Point mutations in a minibinder against a Chamaesiphon NlpC/P60 domain-containing protein

The starting design was a 63-residue helical minibinder that rested its second and third helices, and the loop between them, against an NlpC/P60 domain-containing protein from Chamaesiphon. Every structure and outcome here came from computation, and nothing was measured.

Target sequence: MYQKILVCALLISASILPAHANSEERDEIFTSEDLYTVAVEAKSWQGTRYRYGGKDKNGIDCSHFVYAVYNRIFEGYDYRMADEYLHDSDFSPTKSPLVGDVIIFPAVGSSSAHMGIITDVQGKKFIGAQTSTGVKEASFASGSYWGKRPYRILSLLPSD

Starting binder: QEWDKLKNYLTADQVENIKQMVRHGHPGDAFDLVDEMSPEFTPEQRAEIERLIREYVEYVKRQ

Folding the sequences together gives this model.
């Protein structure tokens, strides 16, 4: 069970929120608002270059990007390669995608798996470290390049 | 080297990423990158880019 870390974007006003309350008894349940915060964090990485095996703002790959974002929001989030998500017990397939959920494009032939974070459910958009552009929003709508590929949407929240 | 001509169509970052994909056994990722970008290229440009990537794939195989 992951503990959430509330990320405050307003560094100047950090004194407004009480910290530490009930830290010993943190049985917090993940919510769709936590996942929305994941998407906000993910968008802050836009423009970061793609680098094979990259891990930071100097260059990042798809699985390290998802890790960097999720690990900032969810305390104790472990790194996983993209193809590991398909068999990871922490993630559940979902028929009702949420902003902040993970999208996985499985490996095929000599193409490796790709992944990103859902940013627009109705518009069918995700943000990922795209090999062509770096961290950028892309479409997975049925007529798009990614929408023509097999994909799965996975959530840390329990399935419906 | 013939694949140095890739820089005529792609950024230095994209070329380096293609080389790393091929070296690590994922040449499909290099062709997928070109497919995603294909609206930016004429058919002739796309064919030339793919040819250059295939030259690099063959070079790596012969190492």
């Amino acid at each position: 069970m992951y503990q959430k870390i509330l990320v405050c974007a307003l560094l100047i006003s950090a004194s407004i929120l009480p910290a530490h309350a009930n830290s010993e008894e943190r049985d917090e349940i993940f919510t769709s608002e936590d996942l929305y915060t994941v998407a906000v964090e993910a968008k802050s990485w836009q423009g970061t270059r793609y680098r094979y095996g990259g891990k930071d703002k100097n260059g990042i790959d798809c699985s390290h990007f998802v890790y960097a974002v999720y690990n900032r929001i969810f305390e104790g989030y472990d790194y996983r390669m993209a193809d590991e998500y398909l068999h990871d017990s922490d993630f559940s397939p979902t028929k009702s995608p949420l902003v902040g959920d993970v999208i996985i494009f499985p490996a095929v032939g000599s193409s490796s798996a790709h992944m990103g974070i859902i940013t627009d459910v109705q518009g069918k958009k995700f943000i990922g470290a795209q090999t062509s552009t770096g961290v950028k929003e892309a479409s997975f709508a049925s007529g798009s390049y990614w929408g023509k590929r097999p994909y799965r949407i996975l959530s840390l929240l329990p399935s419906d | 080297q013939e694949w140095d001509k890739l820089k005529n169509y792609l950024t230095a970052d994209q070329v380096e990423n293609i080389k790393q994909m091929v070296r690590h056994g994922h040449p499909g990722d290099a062709f997928d990158l070109v497919d995603e970008m294909s609206p930016e290229f004429t058919p002739e440009q796309r064919a030339e880019i793919e040819r250059l990537i295939r030259e690099y794939v063959e070079y790596v195989k012969r190492q």

Binder helix 2 ran along the target's R49–Y52 loop and reached target T131 and S132. Helix 3 stretched from the target's S110–S112 loop to target Y145, W146 and R149. Each design below mutated the best binder so far, called the template, and was compared with it. The binder residues discussed lie between positions 13 and 37, and all higher numbers belong to the target.

1. G25L replaced a glycine in the binder's loop that only grazed target S110. Predicted binding was greatly reduced. The mutant could not be placed on the target with confidence. So slight a contact does not explain this, but the turn may need glycine's backbone flexibility or lack room for leucine.

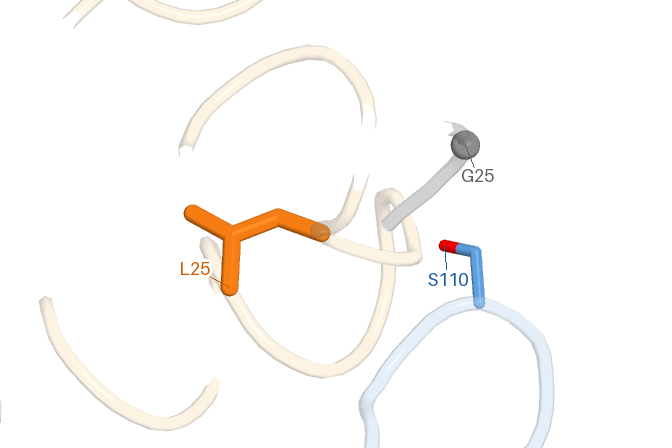
G25L laid onto the template's pose near target S110, with the old side chain in gray, the new one in orange and the target in blue. Throughout, dashed lines are the polar contacts of just the one model drawn; some don't hold up in repeat predictions, and the text doesn't count them.

2. D32A removed a helix 3 carboxylate that hydrogen-bonded to target S111 and formed a salt bridge with R149. The design ranked lower. Alanine rested against target Y145, which apparently did not repay the lost polar contacts in this template.

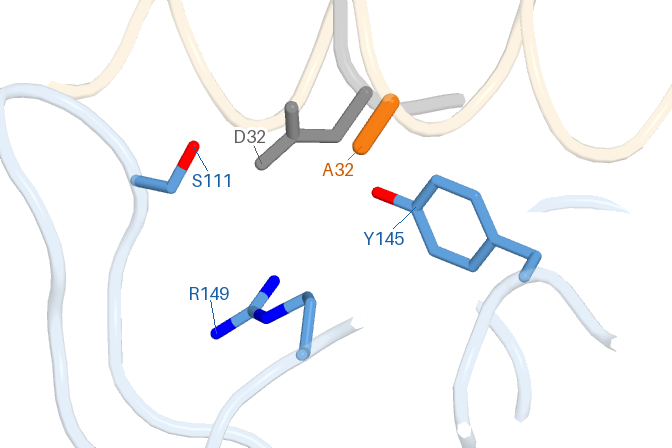
D32A with target S111, Y145 and R149.

3. D32S and L33E changed that same aspartate along with the neighbouring leucine, which lay against target T131 and S132. The pair was predicted to be severely damaging, and no reliable binding mode emerged. Losing the salt bridge and putting a charge in a packed site could both have contributed.

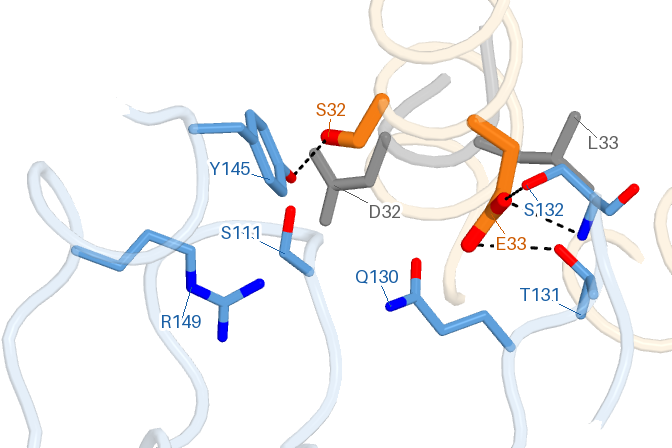
D32S and L33E with target S111, Q130, T131, S132, Y145 and R149.

4. N17I and M21P came together in helix 2, where N17 touched target Y50 and hydrogen-bonded to its backbone, and M21 contacted T131. This design ranked far lower, with its position on the target uncertain. Proline tends to break helices and isoleucine has no side-chain hydrogen-bonding group, so either could have been responsible.

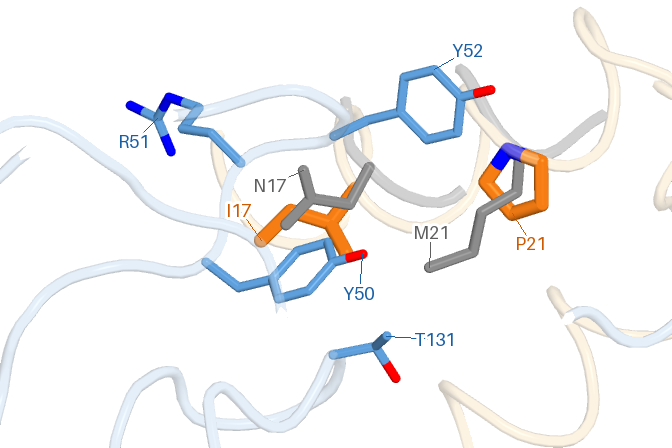
N17I and M21P laid onto the template's pose, with target Y50, R51, Y52 and T131.

5. D13E added one methylene to the helix 2 aspartate that paired with target R49. Predicted affinity was much lower, and there was no dependable model of the complex. Since the charge was kept, side-chain reach may matter here, although the contacts do not account for so large a loss.

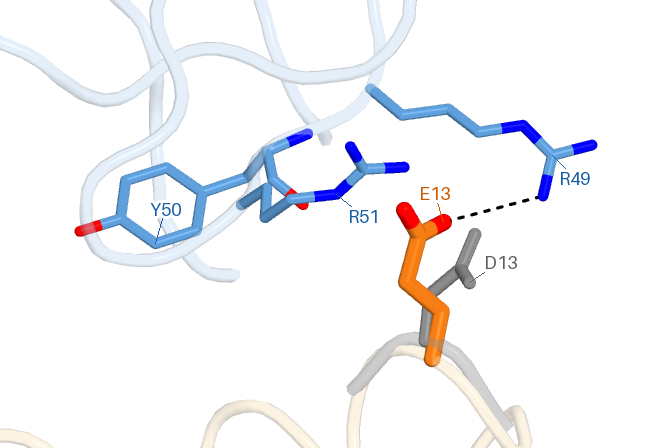
D13E beside target R49, Y50 and R51.

6. N17I, now alone, exchanged the amide bonded to the backbone of target Y50 for a branched hydrocarbon. It was predicted to be highly damaging. The binder again lacked a convincing placement, this time without any proline. Isoleucine probably left a target backbone group covered but without a polar partner.

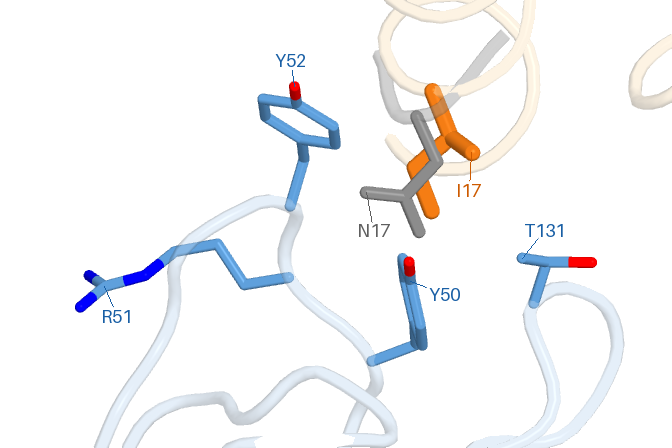
N17I with target Y50, R51, Y52 and T131.

7. H26Q altered the binder loop histidine that leaned on target S112. Predicted binding was improved, and this design became the template. Glutamine hydrogen-bonded to S112, suggesting that a flexible polar side chain suited the serine-rich loop better than the ring did. The gain came even though binder Q20 lost its packing with Y52, P27 its packing with S110, and G28 its bond to the S110 backbone.

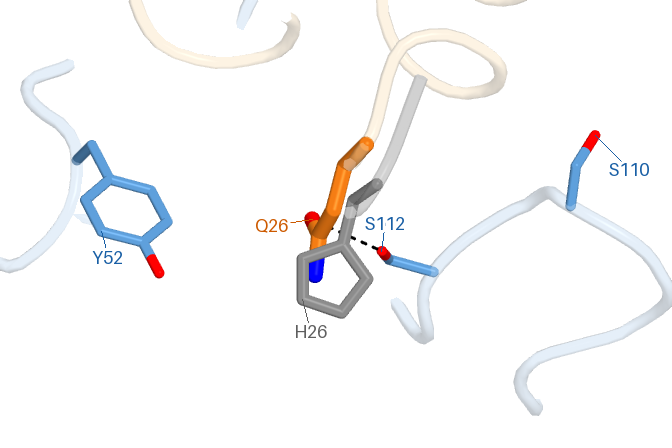
H26Q with target Y52, S110 and S112.

8. L33Y put an aromatic ring in place of the helix 3 leucine that covered target T131 and S132. The mutant ranked far below the template. No trustworthy complex was found, perhaps because tyrosine was too bulky for a spot where the helix lay close to the target.

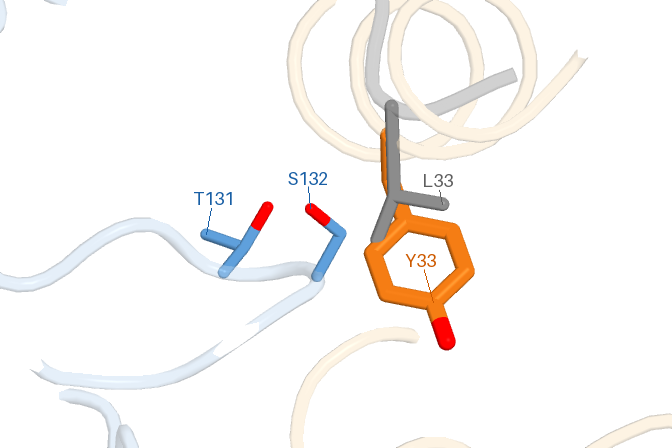
L33Y facing target T131 and S132.

9. M21F changed the helix 2 methionine that touched target T131. Predicted affinity was higher, and the mutation joined H26Q in the template. Phenylalanine kept the T131 contact and also reached Y50 and Y52, so its ring probably filled the space beside these tyrosines more completely. Elsewhere, binder Q14 packed against S132, Q20 returned to Y52, and Q26 gained a hydrogen bond to Y52.

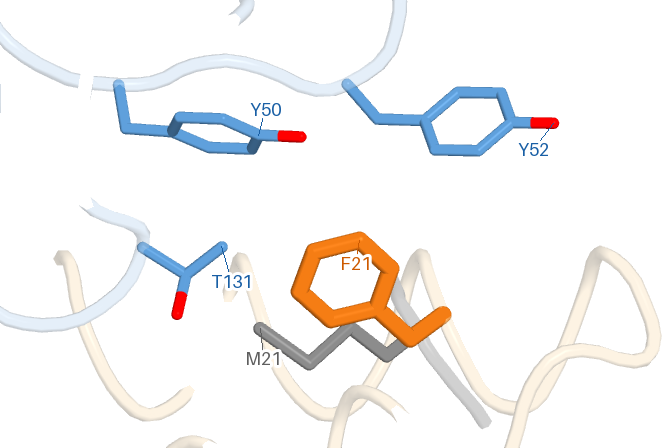
M21F with target Y50, Y52 and T131.

10. G28Y added a large side chain early in helix 3, where the template's glycine hydrogen-bonded through its backbone to target S110 and S111. Predicted binding was sharply reduced. Tyrosine lay against S110, but the backbone bonds disappeared, as did the P27–S110 and D29–S111 packing and the D32–R149 salt bridge. The ring likely held the helix away from the serine loop.

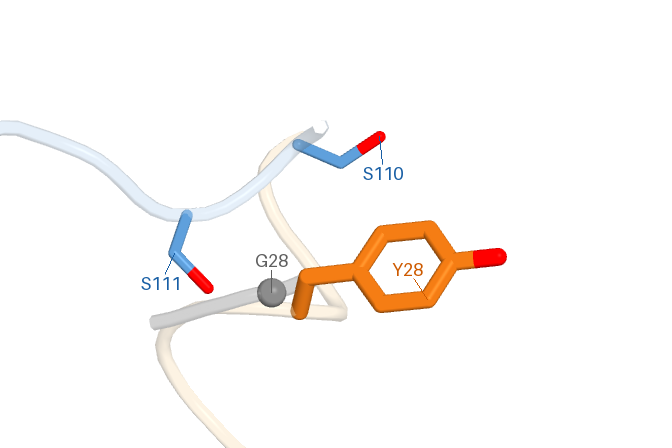
G28Y next to target S110 and S111.

11. L33S made the leucine over target T131 and S132 small and polar. This was predicted to be very damaging. Serine touched only T131, and despite some new contacts elsewhere, binder N17 lost its hydrogen bond to the T131 backbone and E36 its bond to W146. Together with L33Y, this suggested a site suited to a medium-sized hydrophobic residue.

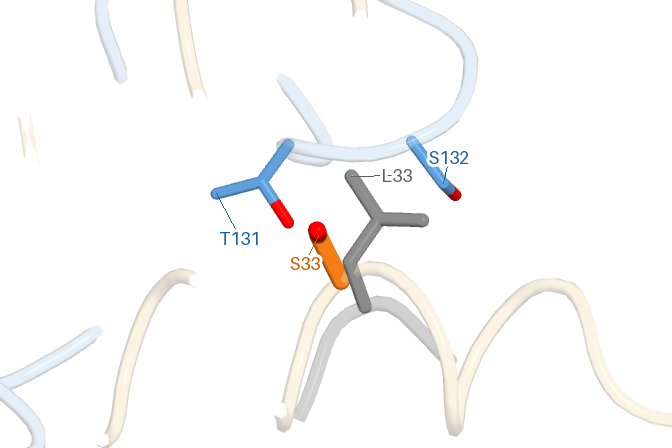
L33S with target T131 and S132.

12. D35L placed a hydrophobic residue where a helix 3 aspartate met target Y145. Predicted affinity was lower. Leucine met the same tyrosine and nothing else changed, so the contacts leave the loss unexplained.

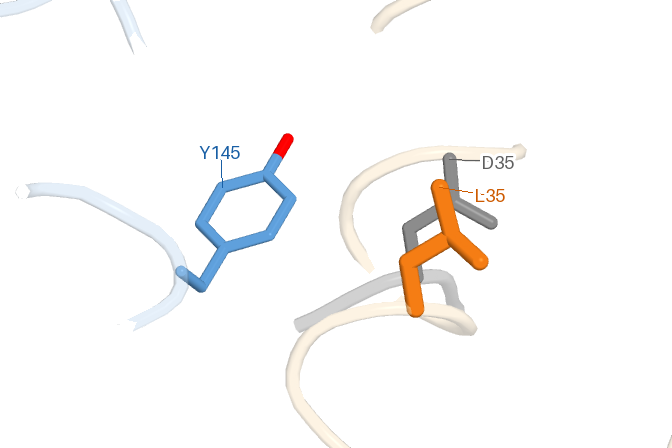
D35L beside target Y145.

13. D29E lengthened the helix 3 aspartate that sat against target S111 and S112 and hydrogen-bonded to both the backbone and side chain of S112. The design ranked below the template. Glutamate kept those bonds but left S111, while binder Q26 lost its bonds to Y52 and S112, and P27 came off S110. Fitting the longer side chain seemingly disturbed the adjacent binder loop.

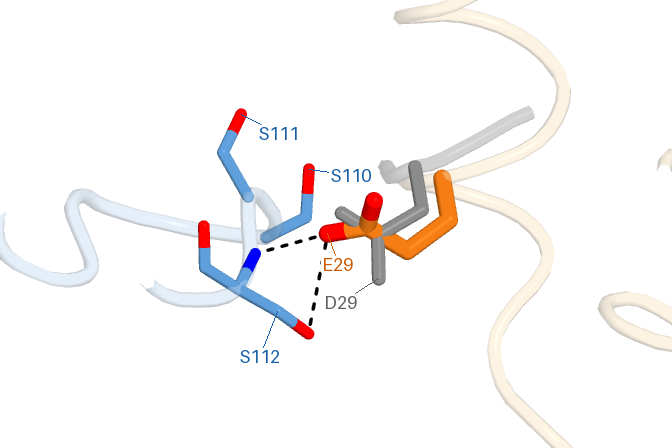
D29E with target S110, S111 and S112.

14. D35M substituted flexible methionine for the aspartate against target Y145. Predicted binding was reduced. The Y145 contact persisted, and binder D32 even gained a hydrogen bond to that tyrosine. The contacts again gave no clear reason, though both results at position 35 would fit a preference for a short or charged residue.

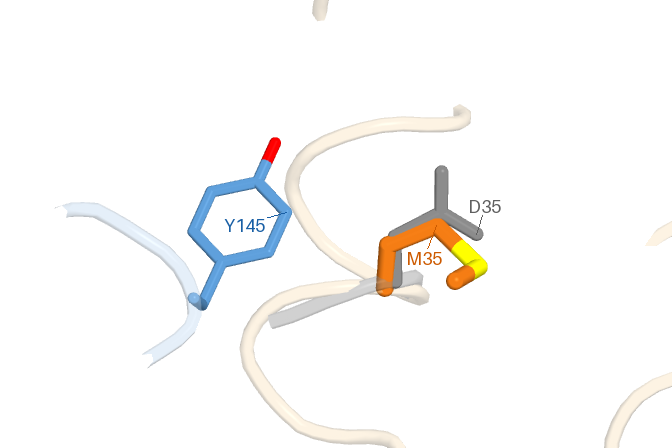
D35M beside target Y145.

15. D29Q and E36P changed two parts of helix 3: the aspartate bonded to target S112, and a glutamate that hydrogen-bonded to S132 and W146 while lying against Y145 and W146. The combination ranked far lower and yielded no credible bound arrangement. Proline would remove the glutamate's bonds and could distort the helix, but this design alone could not separate the two mutations.

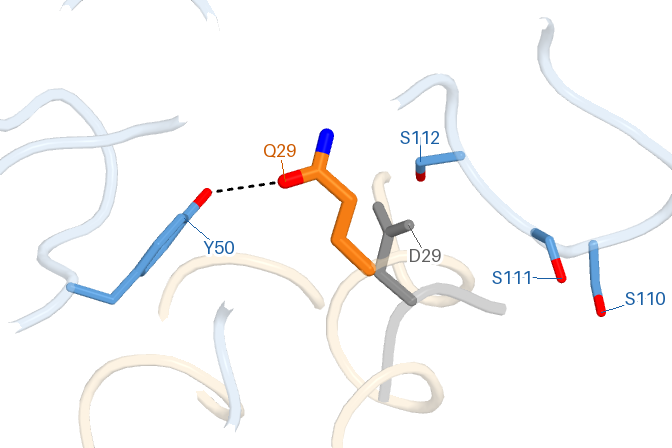
D29Q with target Y50, S110, S111 and S112.

16. F21Q swapped the ring that contacted target Y50, Y52 and T131 for a polar amide. Predicted affinity was far lower, and the binder's placement became unreliable. With phenylalanine ahead of methionine and glutamine well behind, this position appeared to reward a large nonpolar surface.

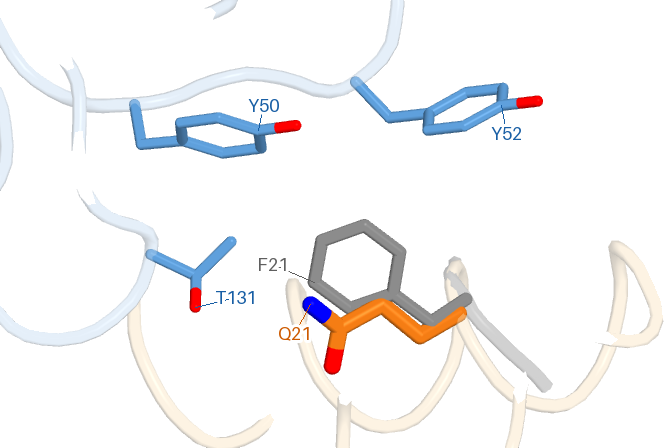
F21Q with target Y50, Y52 and T131.

17. D29Q by itself replaced the aspartate at target S111 and S112 with a longer, neutral side chain. It was predicted to be damaging. Glutamine still touched S112 but made no hydrogen bonds to it, and binder Q26 lost its own, as it had with D29E. Aspartate's short reach probably suited this site. The loss was smaller than in design 15, implying that E36P had added harm there.

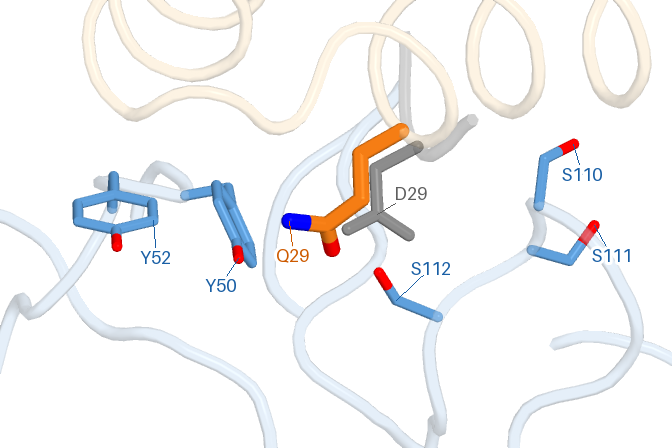
D29Q with target Y50, Y52, S110, S111 and S112.

18. Q26K and D32A replaced the glutamine bonded to target Y52 and S112 and the aspartate that engaged S111 and R149. Together they were predicted to be advantageous, and both entered the template. Lysine lay against Y52, while alanine made only glancing contact with S111 and Y145. The Q20–Y52 and P27–S110 packing and the bond from G28 to the S110 backbone were lost, so the contacts do not readily explain the gain. Lysine can interact favorably with an aromatic ring, but Q26K was never tested alone, and D32A had been tested alone only in the starting design.

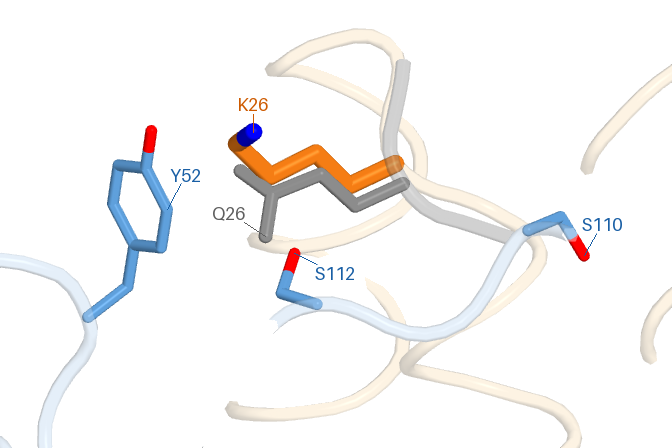
Q26K with target Y52, S110 and S112.

19. E36Q neutralized the glutamate that, in this template, hydrogen-bonded to target S132 and rested on Y145 and W146. Predicted binding was greatly reduced. Glutamine kept S132 and Y145 but lost W146. Some contacts formed elsewhere, yet binder Q14 and N17 lost their bonds to the backbone of S132 and T131, respectively, and K26 left Y52. The carboxylate may have helped set how the whole binder sat.

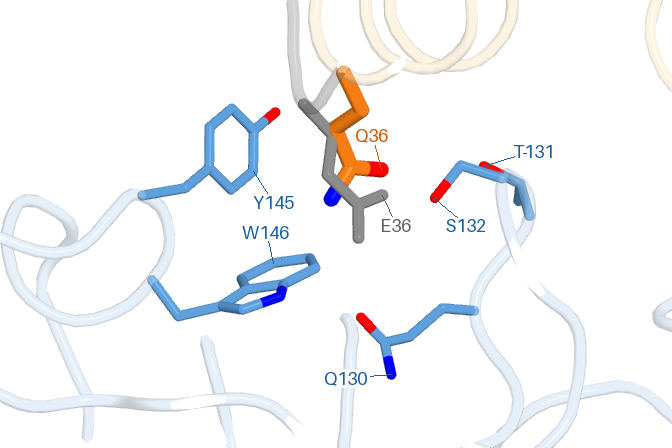
E36Q with target Q130, T131, S132, Y145 and W146.

The best binder overall was design 18, which differed from the start by M21F, H26K (by way of glutamine) and D32A. It ranked far higher than the starting design, and its interface was predicted with confidence.

Final binder: QEWDKLKNYLTADQVENIKQFVRHGKPGDAFALVDEMSPEFTPEQRAEIERLIREYVEYVKRQ

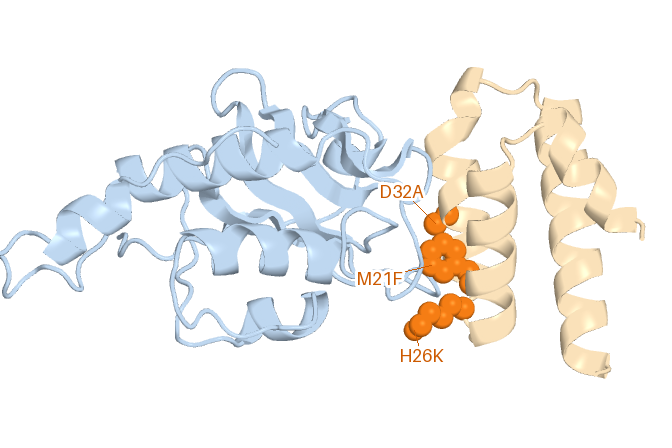
The final complex, with the target in pale blue, the binder in pale orange and the side chains that differ from the start as orange spheres.

For this target, the predictions favored a hydrophobic centre on the binder: an aromatic ring at position 21 against target Y50, Y52 and T131, and leucine at 33 over T131 and S132. Around it they favored specific polar residues. Binder N17 bonded to the backbone of Y50 and T131, D29 bonded to S112, and E36 spanned S132, Y145 and W146. Binder D13 paired with a target arginine, R49 at the start and R51 at the end. Binder Q14, H24 and M37 also made contacts but were never varied.

Position 26 offered room for change, with glutamine preferred to histidine, and lysine ranking higher still when paired with alanine at 32. The salt bridge to target R149 was dispensable in that combination. The predictions argued against bulky replacements for binder G25 and G28, hydrophobic replacements for N17 and D35, polar residues at 21 or 33, and probably proline within the contacting helices. They also disfavored the conservative-looking D13E, D29E and E36Q, which argues for keeping short acids at 13 and 29 and a charged glutamate at 36.